The site on this bacterial nuclear transport factor 2 family protein poses a mixed chemical problem. Its largely helical surface sets small and nonpolar residues among charged ones, so a binder must cover hydrophobic patches without stranding polar groups away from water.

Target sequence: MADHDATQLIDAYCAAWSEPDPGRRREILGGVWADGGTYTDPNVHAVGLDDLLAHIGSVVARRPGARVVRTSRVDVHHGLARFAWQVVQADGTALPEGLDLAEFTGDGRIRRIVGFFGPLAKA

Starting nanobody: QVQLVESGGGLVQPGGSLRLSCAASGFIFRIFSMNWVRQPPGKGLEWVSDITGGKGRTTYADSVEGRFTIIRDNDKKMVYLQMTSLKTEDTAVYYCARGKLNVEGGSGRGNFDYEGQGTQVTVSS

Modelled complex:
């Protein structure tokens, strides 16, 4: 997978988290999410598109007007990517940066997201 | 390496029809909104129509609604503009343009990052 393709998939994924309308969110995420793809962060594990959309919907409802923005390049190797992101609240306040790992299918869809919140702690 | 290549322009009489084509490459076509914009002689760019990613929801400028139809084919990575009932005011260079992904809350009316070289449409008796 070329680096620019991964970036496009990740930017559409972030746009889905930023989309307040459930129908449009489904269209956006459905265009990039693999059948049975999984999303995992410290709080939740979602399996498949419907499960993830339900989770995104609950998060969006708690933070009306917030956006998810990618804050780093998308680094890719062997169908795996890493990238950073932030929630930017409706008033412009940026929350602490998160880090995600993404895994892609051969046909250019996201089959797995693993996310961590906050900066890496020093040892 | 984004490429958008328009074709199908030409000379047509008022009331006639044309179908413009846009061949896209170098990006994941299915996830982007696609636009047609035009530049009439001696004027700036004017947005004509867009179609959102996926199956696509369409919107049109008031001046073309009911006469023009935007269509996308995600498998072939093509966008079309079917134009009917053409008027002399439709004379312009027509450009296919890719919409930006991160456009919150609406269609990207003129909100695009790449366009092709254009294809000339001339409507003249």
């Amino acid at each position: 997978m070329a680096d620019h393709d991964a970036t496009q998939l990740i930017d559409a994924y972030c746009a889905a988290w930023s989309e307040p309308d459930p129908g449009r969110r489904r269209e956006i995420l459905g265009g990039v999410w693999a059948d049975g793809g999984t999303y995992t962060d410290p709080n939740v594990h979602a399996v498949g598109l419907d499960d993830l959309l339900a989770h995104i919907g609950s998060v969006v409802a708690r933070r009306p007007g917030a956006r998810v923005v990618r804050t780093s390049r998308v680094d890719v190797h062997h169908g795996l990517a890493r990238f950073a992101w932030q929630v930017v609240q409706a008033d412009g306040t940026a929350l602490p940066e998160g880090l995600d790992l993404a895994e892609f299918t051969g046909d250019g869809r996201i089959r797995r997201i693993v996310g961590f919140f906050g900066p890496l702690a020093k040892a | 390496q984004v490429q958008l290549v328009e074709s199908g322009g030409g000379l047509v009489q008022p009331g006639g029809s044309l179908r413009l084509s846009c061949a896209a490459s170098g990006f994941i076509f299915r996830i982007f909104s696609m636009n047609w914009v035009r530049q009439p002689p001696g004027k700036g760019l004017e947005w004509v129509s867009d179609i959102t990613g996926g199956k696509g929801r369409t919107t049109y400028a008031d001046s073309v609604e009911g006469r023009f139809t935007i269509i996308r084919d995600n498998d072939k990575k093509m966008v079309y503009l079917q134009m009917t009932s053409l008027k002399t005011e439709d004379t312009a260079v027509y450009y296919c343009a890719r919409g930006k992904l991160n456009v919150e809350g609406g269609s990207g009316r003129g909100n695009f990052d790449y366009e092709g070289q254009g294809t000339q449409v001339t409507v003249s008796s």

Numbering runs sequentially along each chain, not by an antibody scheme, and every swap is in the binder. All structures and outcomes here are computed predictions, untested by experiment.

## Variant 1

The swaps are G26L, F27N and I28E. Binder I28 rests against target D5, Q8 and L9, F27 grazes Q8, and G26 has no stable contact.

The calculation strongly disfavors the variant, which cannot be reliably placed, so the starting design stays. A carboxylate beside target D5 and L9 is a plausible cause, though the swaps are not separated.

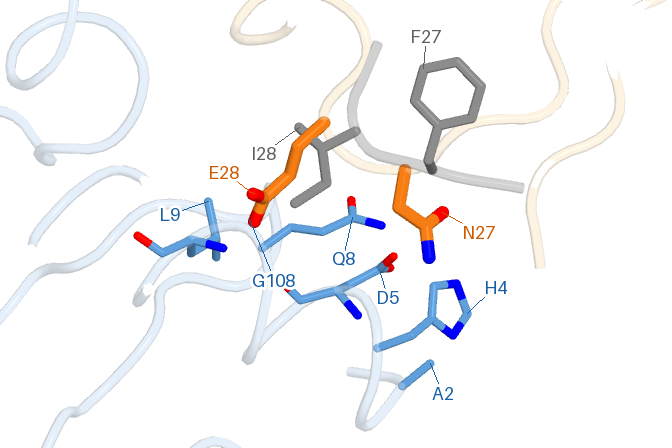
I28E and F27N laid onto the earlier pose near target D5, Q8 and L9, with old side chains gray, new ones orange and target residues blue. Throughout, dashed lines are the polar contacts of just the one model drawn; only those that persist from model to model count as bonds in the text.

## Variant 2

F32Y adds a hydroxyl to a ring lying against target Q8, and T52S trims a residue without lasting contact.

The predicted effect is positive, making this the best design so far. Binder Y32 keeps the packing and hydrogen-bonds to target Q8, S52 hydrogen-bonds to target E27, and L101 gains contact with target A12. Either new bond could explain the gain.

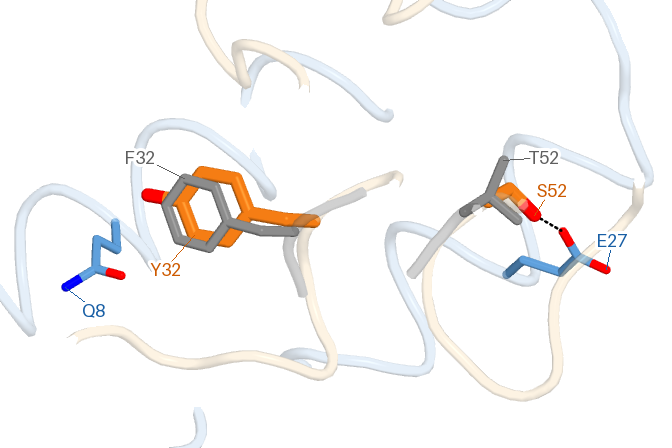
F32Y and T52S with target Q8 and E27.

## Variant 3

F27H, Y32L and V103D come together. Binder F27 skims target Q8, Y32 hydrogen-bonds to it, and the V103 backbone bonds to target R67.

This is a far poorer predicted binder, with no dependable placement. Leucine cannot supply the tyrosine's hydrogen bond, which may contribute.

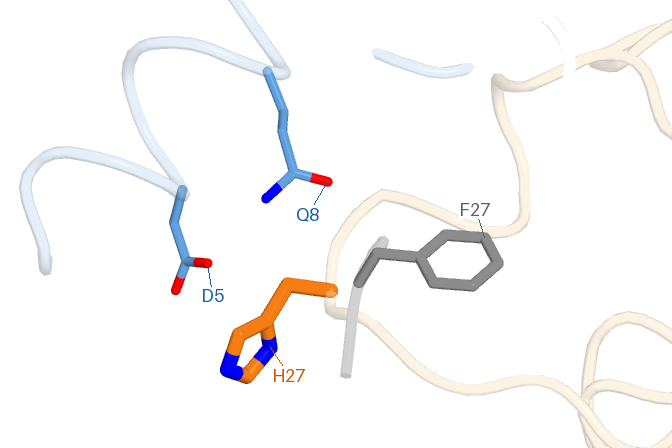
F27H on the earlier pose, beside target D5 and Q8.

## Variant 4

Next are R30L, G56N and R57K. Binder R30 hydrogen-bonds to the backbone of target G31 and G108, while R57 and, faintly, G56 touch target E27.

By the score, the variant is greatly inferior, and its position is uncertain. Arginine can donate hydrogen bonds to backbone carbonyls and leucine cannot, so an anchor is probably lost.

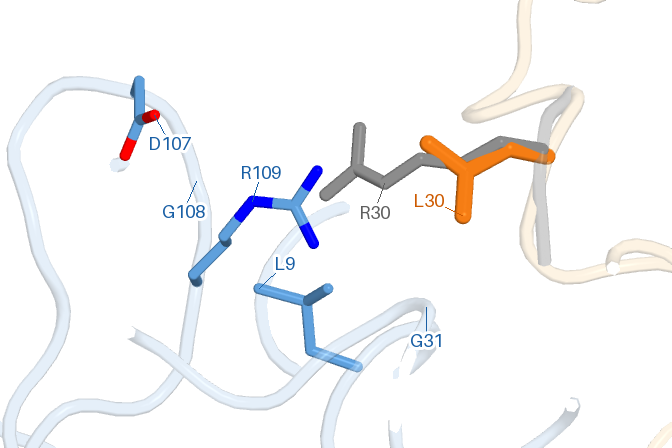
R30L on the earlier pose, near target G31, G108 and R109.

## Variant 5

Y32Q replaces the ring bonded to target Q8. R98F and E104Y change residues that only brush target Q8 and R67, respectively.

The predicted effect is strongly negative, and no clear interface emerges. Glutamine can hydrogen-bond but may miss the ring's packing; the new aromatics could also interfere.

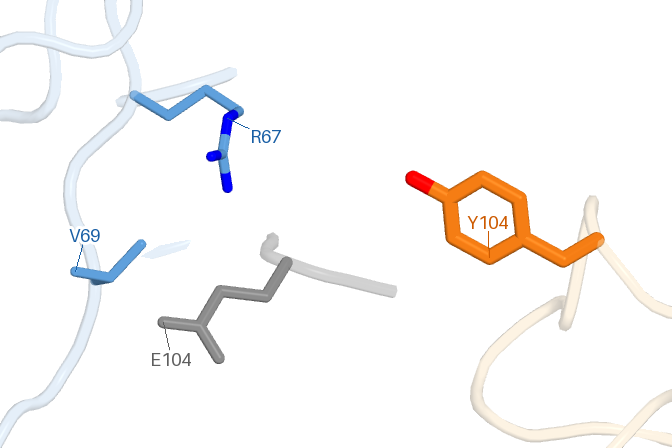
E104Y on the earlier pose, near target R67 and V69.

## Variant 6

I31Y and S52R enlarge both residues. Binder I31 nestles among target Q8, A12 and V32, and S52 bonds to target E27.

The pair is heavily disfavored by the calculation, leaving the arrangement unresolved. Although arginine could pair with glutamate, either new side chain may be too bulky here.

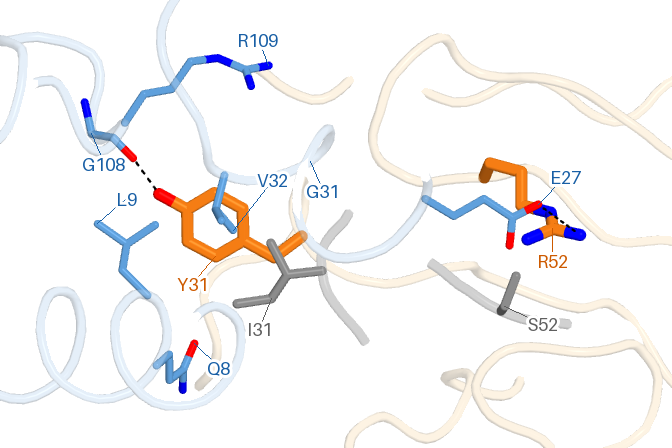
I31Y and S52R with target Q8, E27 and V32.

## Variant 7

R57I alters a residue leaning on target E27, and L101A shortens one that meets target D11 and A12.

A much poorer predicted binder results, without a trustworthy pose. Lost nonpolar coverage and lost positive charge near E27 are both possible reasons.

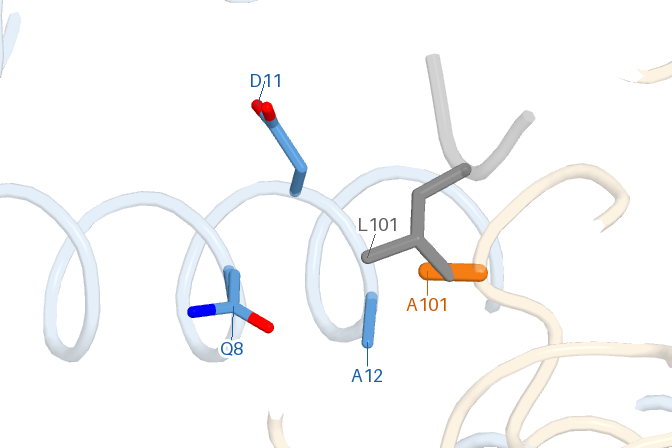
L101A on the earlier pose, beside target Q8, D11 and A12.

## Variant 8

I28R and I31A change the isoleucines flanking target Q8. The first also contacts target D5 and L9, the second A12 and V32.

The variant is far inferior by the score and finds no convincing position. Together, the swaps probably strip hydrophobic packing from this helix.

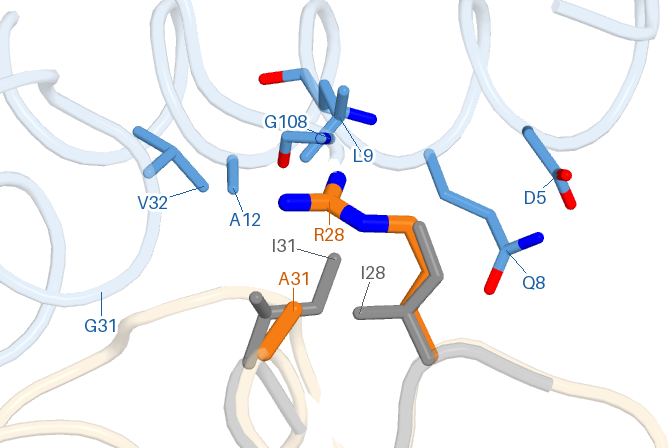
I28R and I31A on the earlier pose, near target Q8, L9 and A12.

## Variant 9

I31H and E104F introduce rings. Binder I31 lies against target Q8, A12 and V32, while E104 scarcely reaches target R67.

The calculation sharply disfavors them, and the contacts cannot be read. Polar histidine may suit the nonpolar patch poorly, though the phenylalanine could share responsibility.

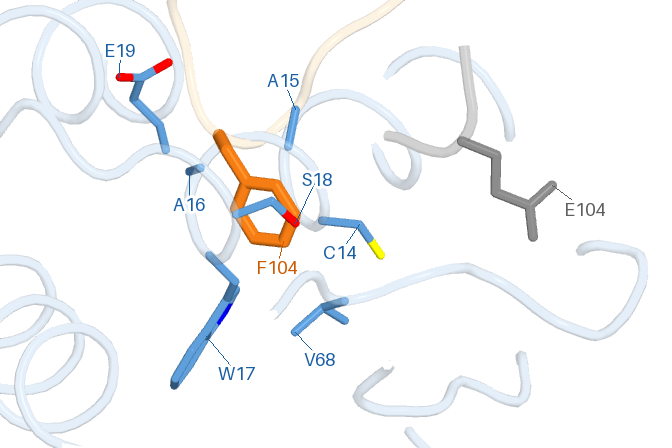
E104F on the earlier pose, near target A15, W17 and V68.

## Variant 10

F27E puts an acid where the binder grazes target Q8. R30Y replaces the arginine bonded to target G31 and G108.

The predicted effect is large and negative, with placement in doubt. Tyrosine probably cannot reproduce arginine's bonds, and the acid may repel target D5.

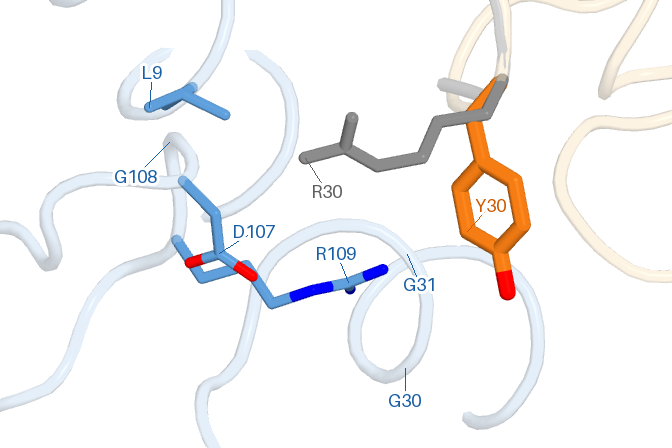
R30Y on the earlier pose, near target G31, G108 and R109.

## Variant 11

The swaps are S52R, G56H and L101K. Binder S52 bonds to target E27, G56 brushes it, and L101 covers target D11 and A12.

This variant is much inferior by the score and lacks a settled pose. Placing positive charges near target acids apparently does not make up for the changes in shape.

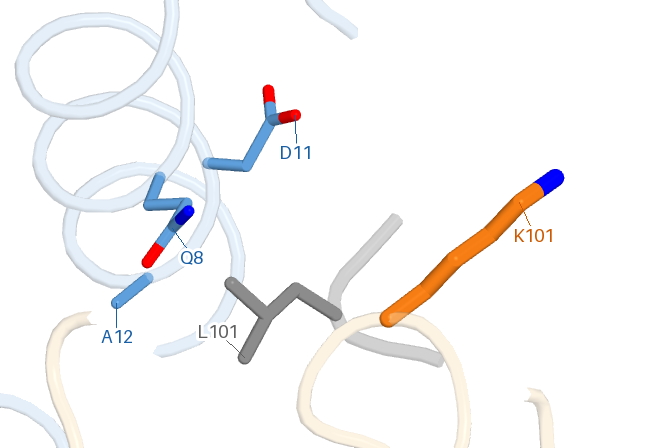
L101K with target Q8, D11 and A12.

## Variant 12

I28M, S52R and V103I are combined. Binder I28 contacts target D5, Q8 and L9, S52 bonds to target E27, and the V103 backbone bonds to target R67.

The combination is strongly disfavored by the calculation, with no reliable complex. Every variant containing S52R fares badly, which suggests crowding, but that swap is never tested alone.

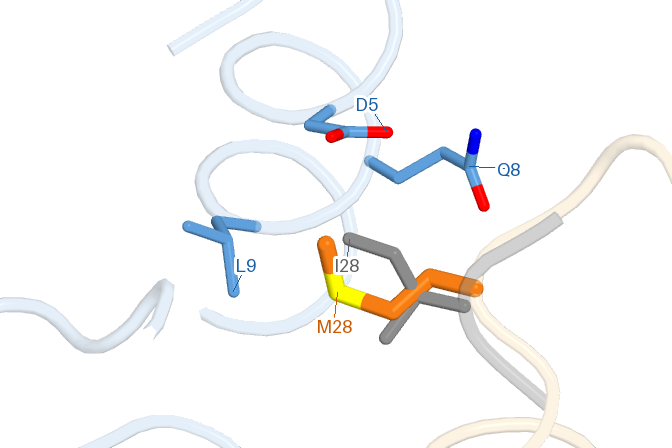
I28M with target D5, Q8 and L9.

## Variant 13

S52T, G54T and K55F fall in one binder loop. S52 bonds to target E27, whereas G54 and K55 make no persistent contact.

The variant is superior by the score and becomes the best design so far. Binder T52 bonds to and rests against target E27. T54 fits against target E27, G30 and G31, bonding to the backbone of E27 and G31. F55 lies on target R26 and E27, and the backbones of T54 and F55 also bond to E27.

The pose shifts: binder I31 trades target Q8 and A12 for G31, binder I28 leaves D5, and L101 reaches target A15 and I28. The network around target E27 likely outweighs the losses, helped by glycines that leave the target backbone accessible.

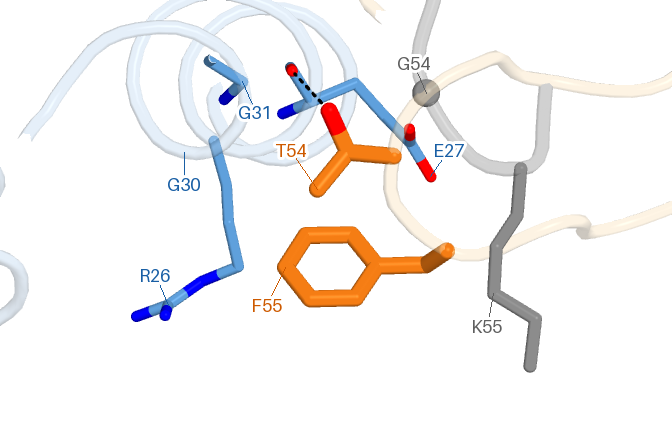
G54T and K55F with target R26, E27, G30 and G31.

## Variant 14

R30Y, F55L and S107E follow. Binder R30 bonds to target G31 and G108, F55 covers target R26 and E27, and S107 skims target R24.

The result is a far poorer predicted binder of uncertain orientation. Losing the arginine's bonds and the flat ring may both matter.

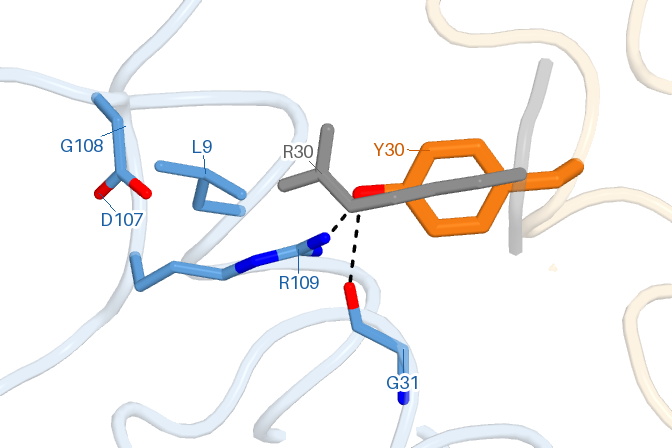
R30Y with target G31, G108 and R109.

## Variant 15

Here the swaps are N102G, E104V and S107G. Binder N102 hydrogen-bonds to target E19 and the A15 backbone, E104 has no regular partner, and S107 lightly touches target R24.

The calculation strongly favors this variant, now the best design so far. Binder V104 settles against target R24, E27 and I28, while G102 makes only glancing contact and G107 none that lasts. Binder I28 regains target D5, and I31 and Y32 re-engage Q8, although I31 leaves target G31 and L101 leaves target A15 and I28.

Valine plausibly adds nonpolar packing where glutamate would face target E27, and the glycines may let the loop adjust. No swap can take sole credit.

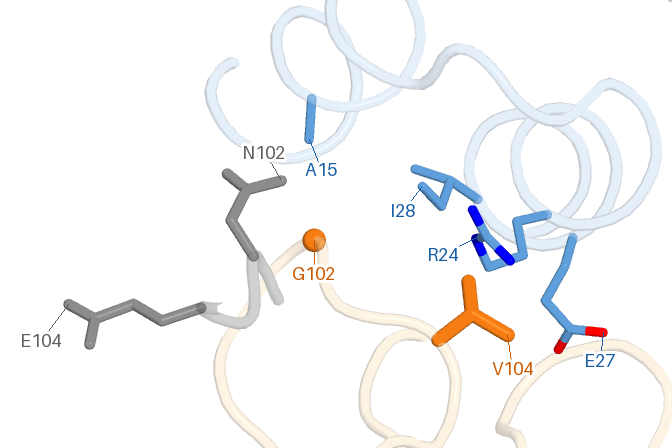
N102G and E104V with target A15, R24, E27 and I28, the old binder laid onto the new pose.

## Variant 16

I28D, Y32R and F55Y span the interface. Binder I28 meets target D5, Q8 and L9, Y32 bonds to Q8, and F55 rests on target R26 and E27.

The predicted effect is steeply negative, with no credible placement. Aspartate near target D5 is a suspect, as glutamate is in variant 1, but the other swaps may contribute.

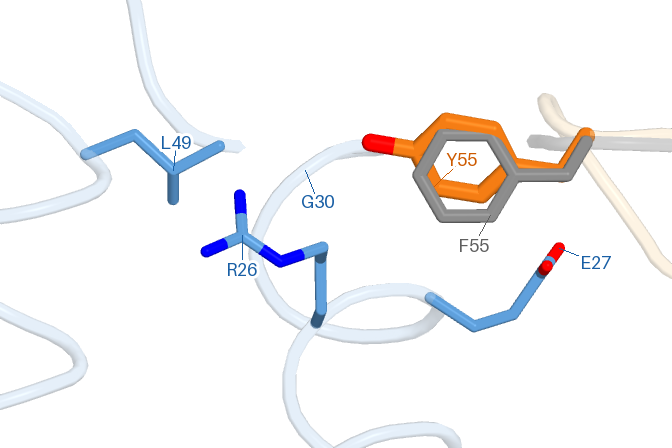
F55Y on the earlier pose, near target R26, E27 and L49.

## Variant 17

The swaps are F27H, R30F and G53S. Binder F27 grazes target Q8, R30 bonds to target G31 and G108, and the G53 backbone bonds to target E27.

By the score this is far inferior, and its geometry is undetermined. Phenylalanine cannot replace arginine's hydrogen bonds, and serine may strain the loop.

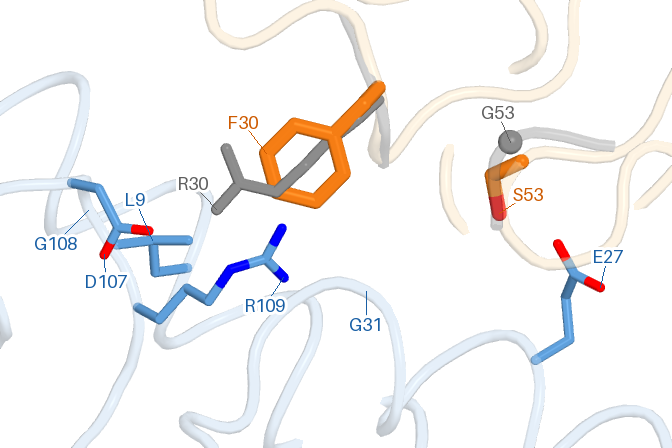
R30F and G53S on the earlier pose, near target E27, G31 and G108.

## What the target asks of a binder

Variant 15 is the overall best, a far better predicted binder than the start, with a confidently modelled interface. It carries F32Y, G54T, K55F, N102G, E104V and S107G, with position 52 back at threonine.

Final sequence: QVQLVESGGGLVQPGGSLRLSCAASGFIFRIYSMNWVRQPPGKGLEWVSDITGTFGRTTYADSVEGRFTIIRDNDKKMVYLQMTSLKTEDTAVYYCARGKLGVVGGGGRGNFDYEGQGTQVTVSS

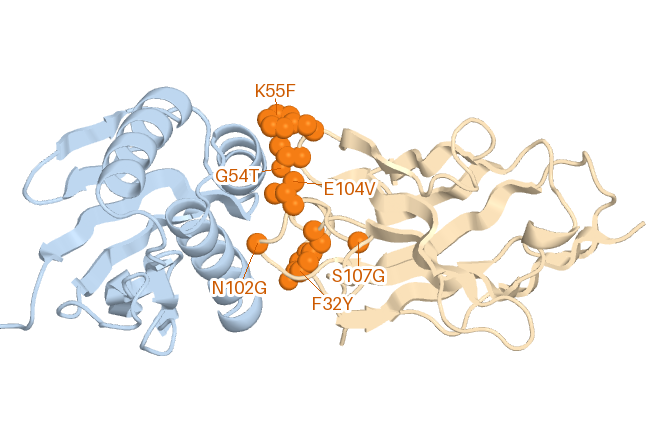
The final complex, target pale blue and binder pale orange, with side chains that differ from the start as orange spheres.

Around target Q8, the predictions favor aliphatic side chains at binder positions 28, 31 and 101, and a hydrogen-bonding tyrosine at 32. They favor arginine at 30, which reaches the target backbone despite the like charge of nearby target R109. Around target E27, they favor small hydroxyl-bearing residues at binder 52 and 54, glycine at 53, phenylalanine at 55, and a compact nonpolar residue at 104 in a glycine-rich loop.

They disfavor variants that put charge at binder 28, replace R30, I31 or L101, remove the ring at 32, or place arginine at 52. Because every variant combines swaps, these preferences for individual positions remain inferences.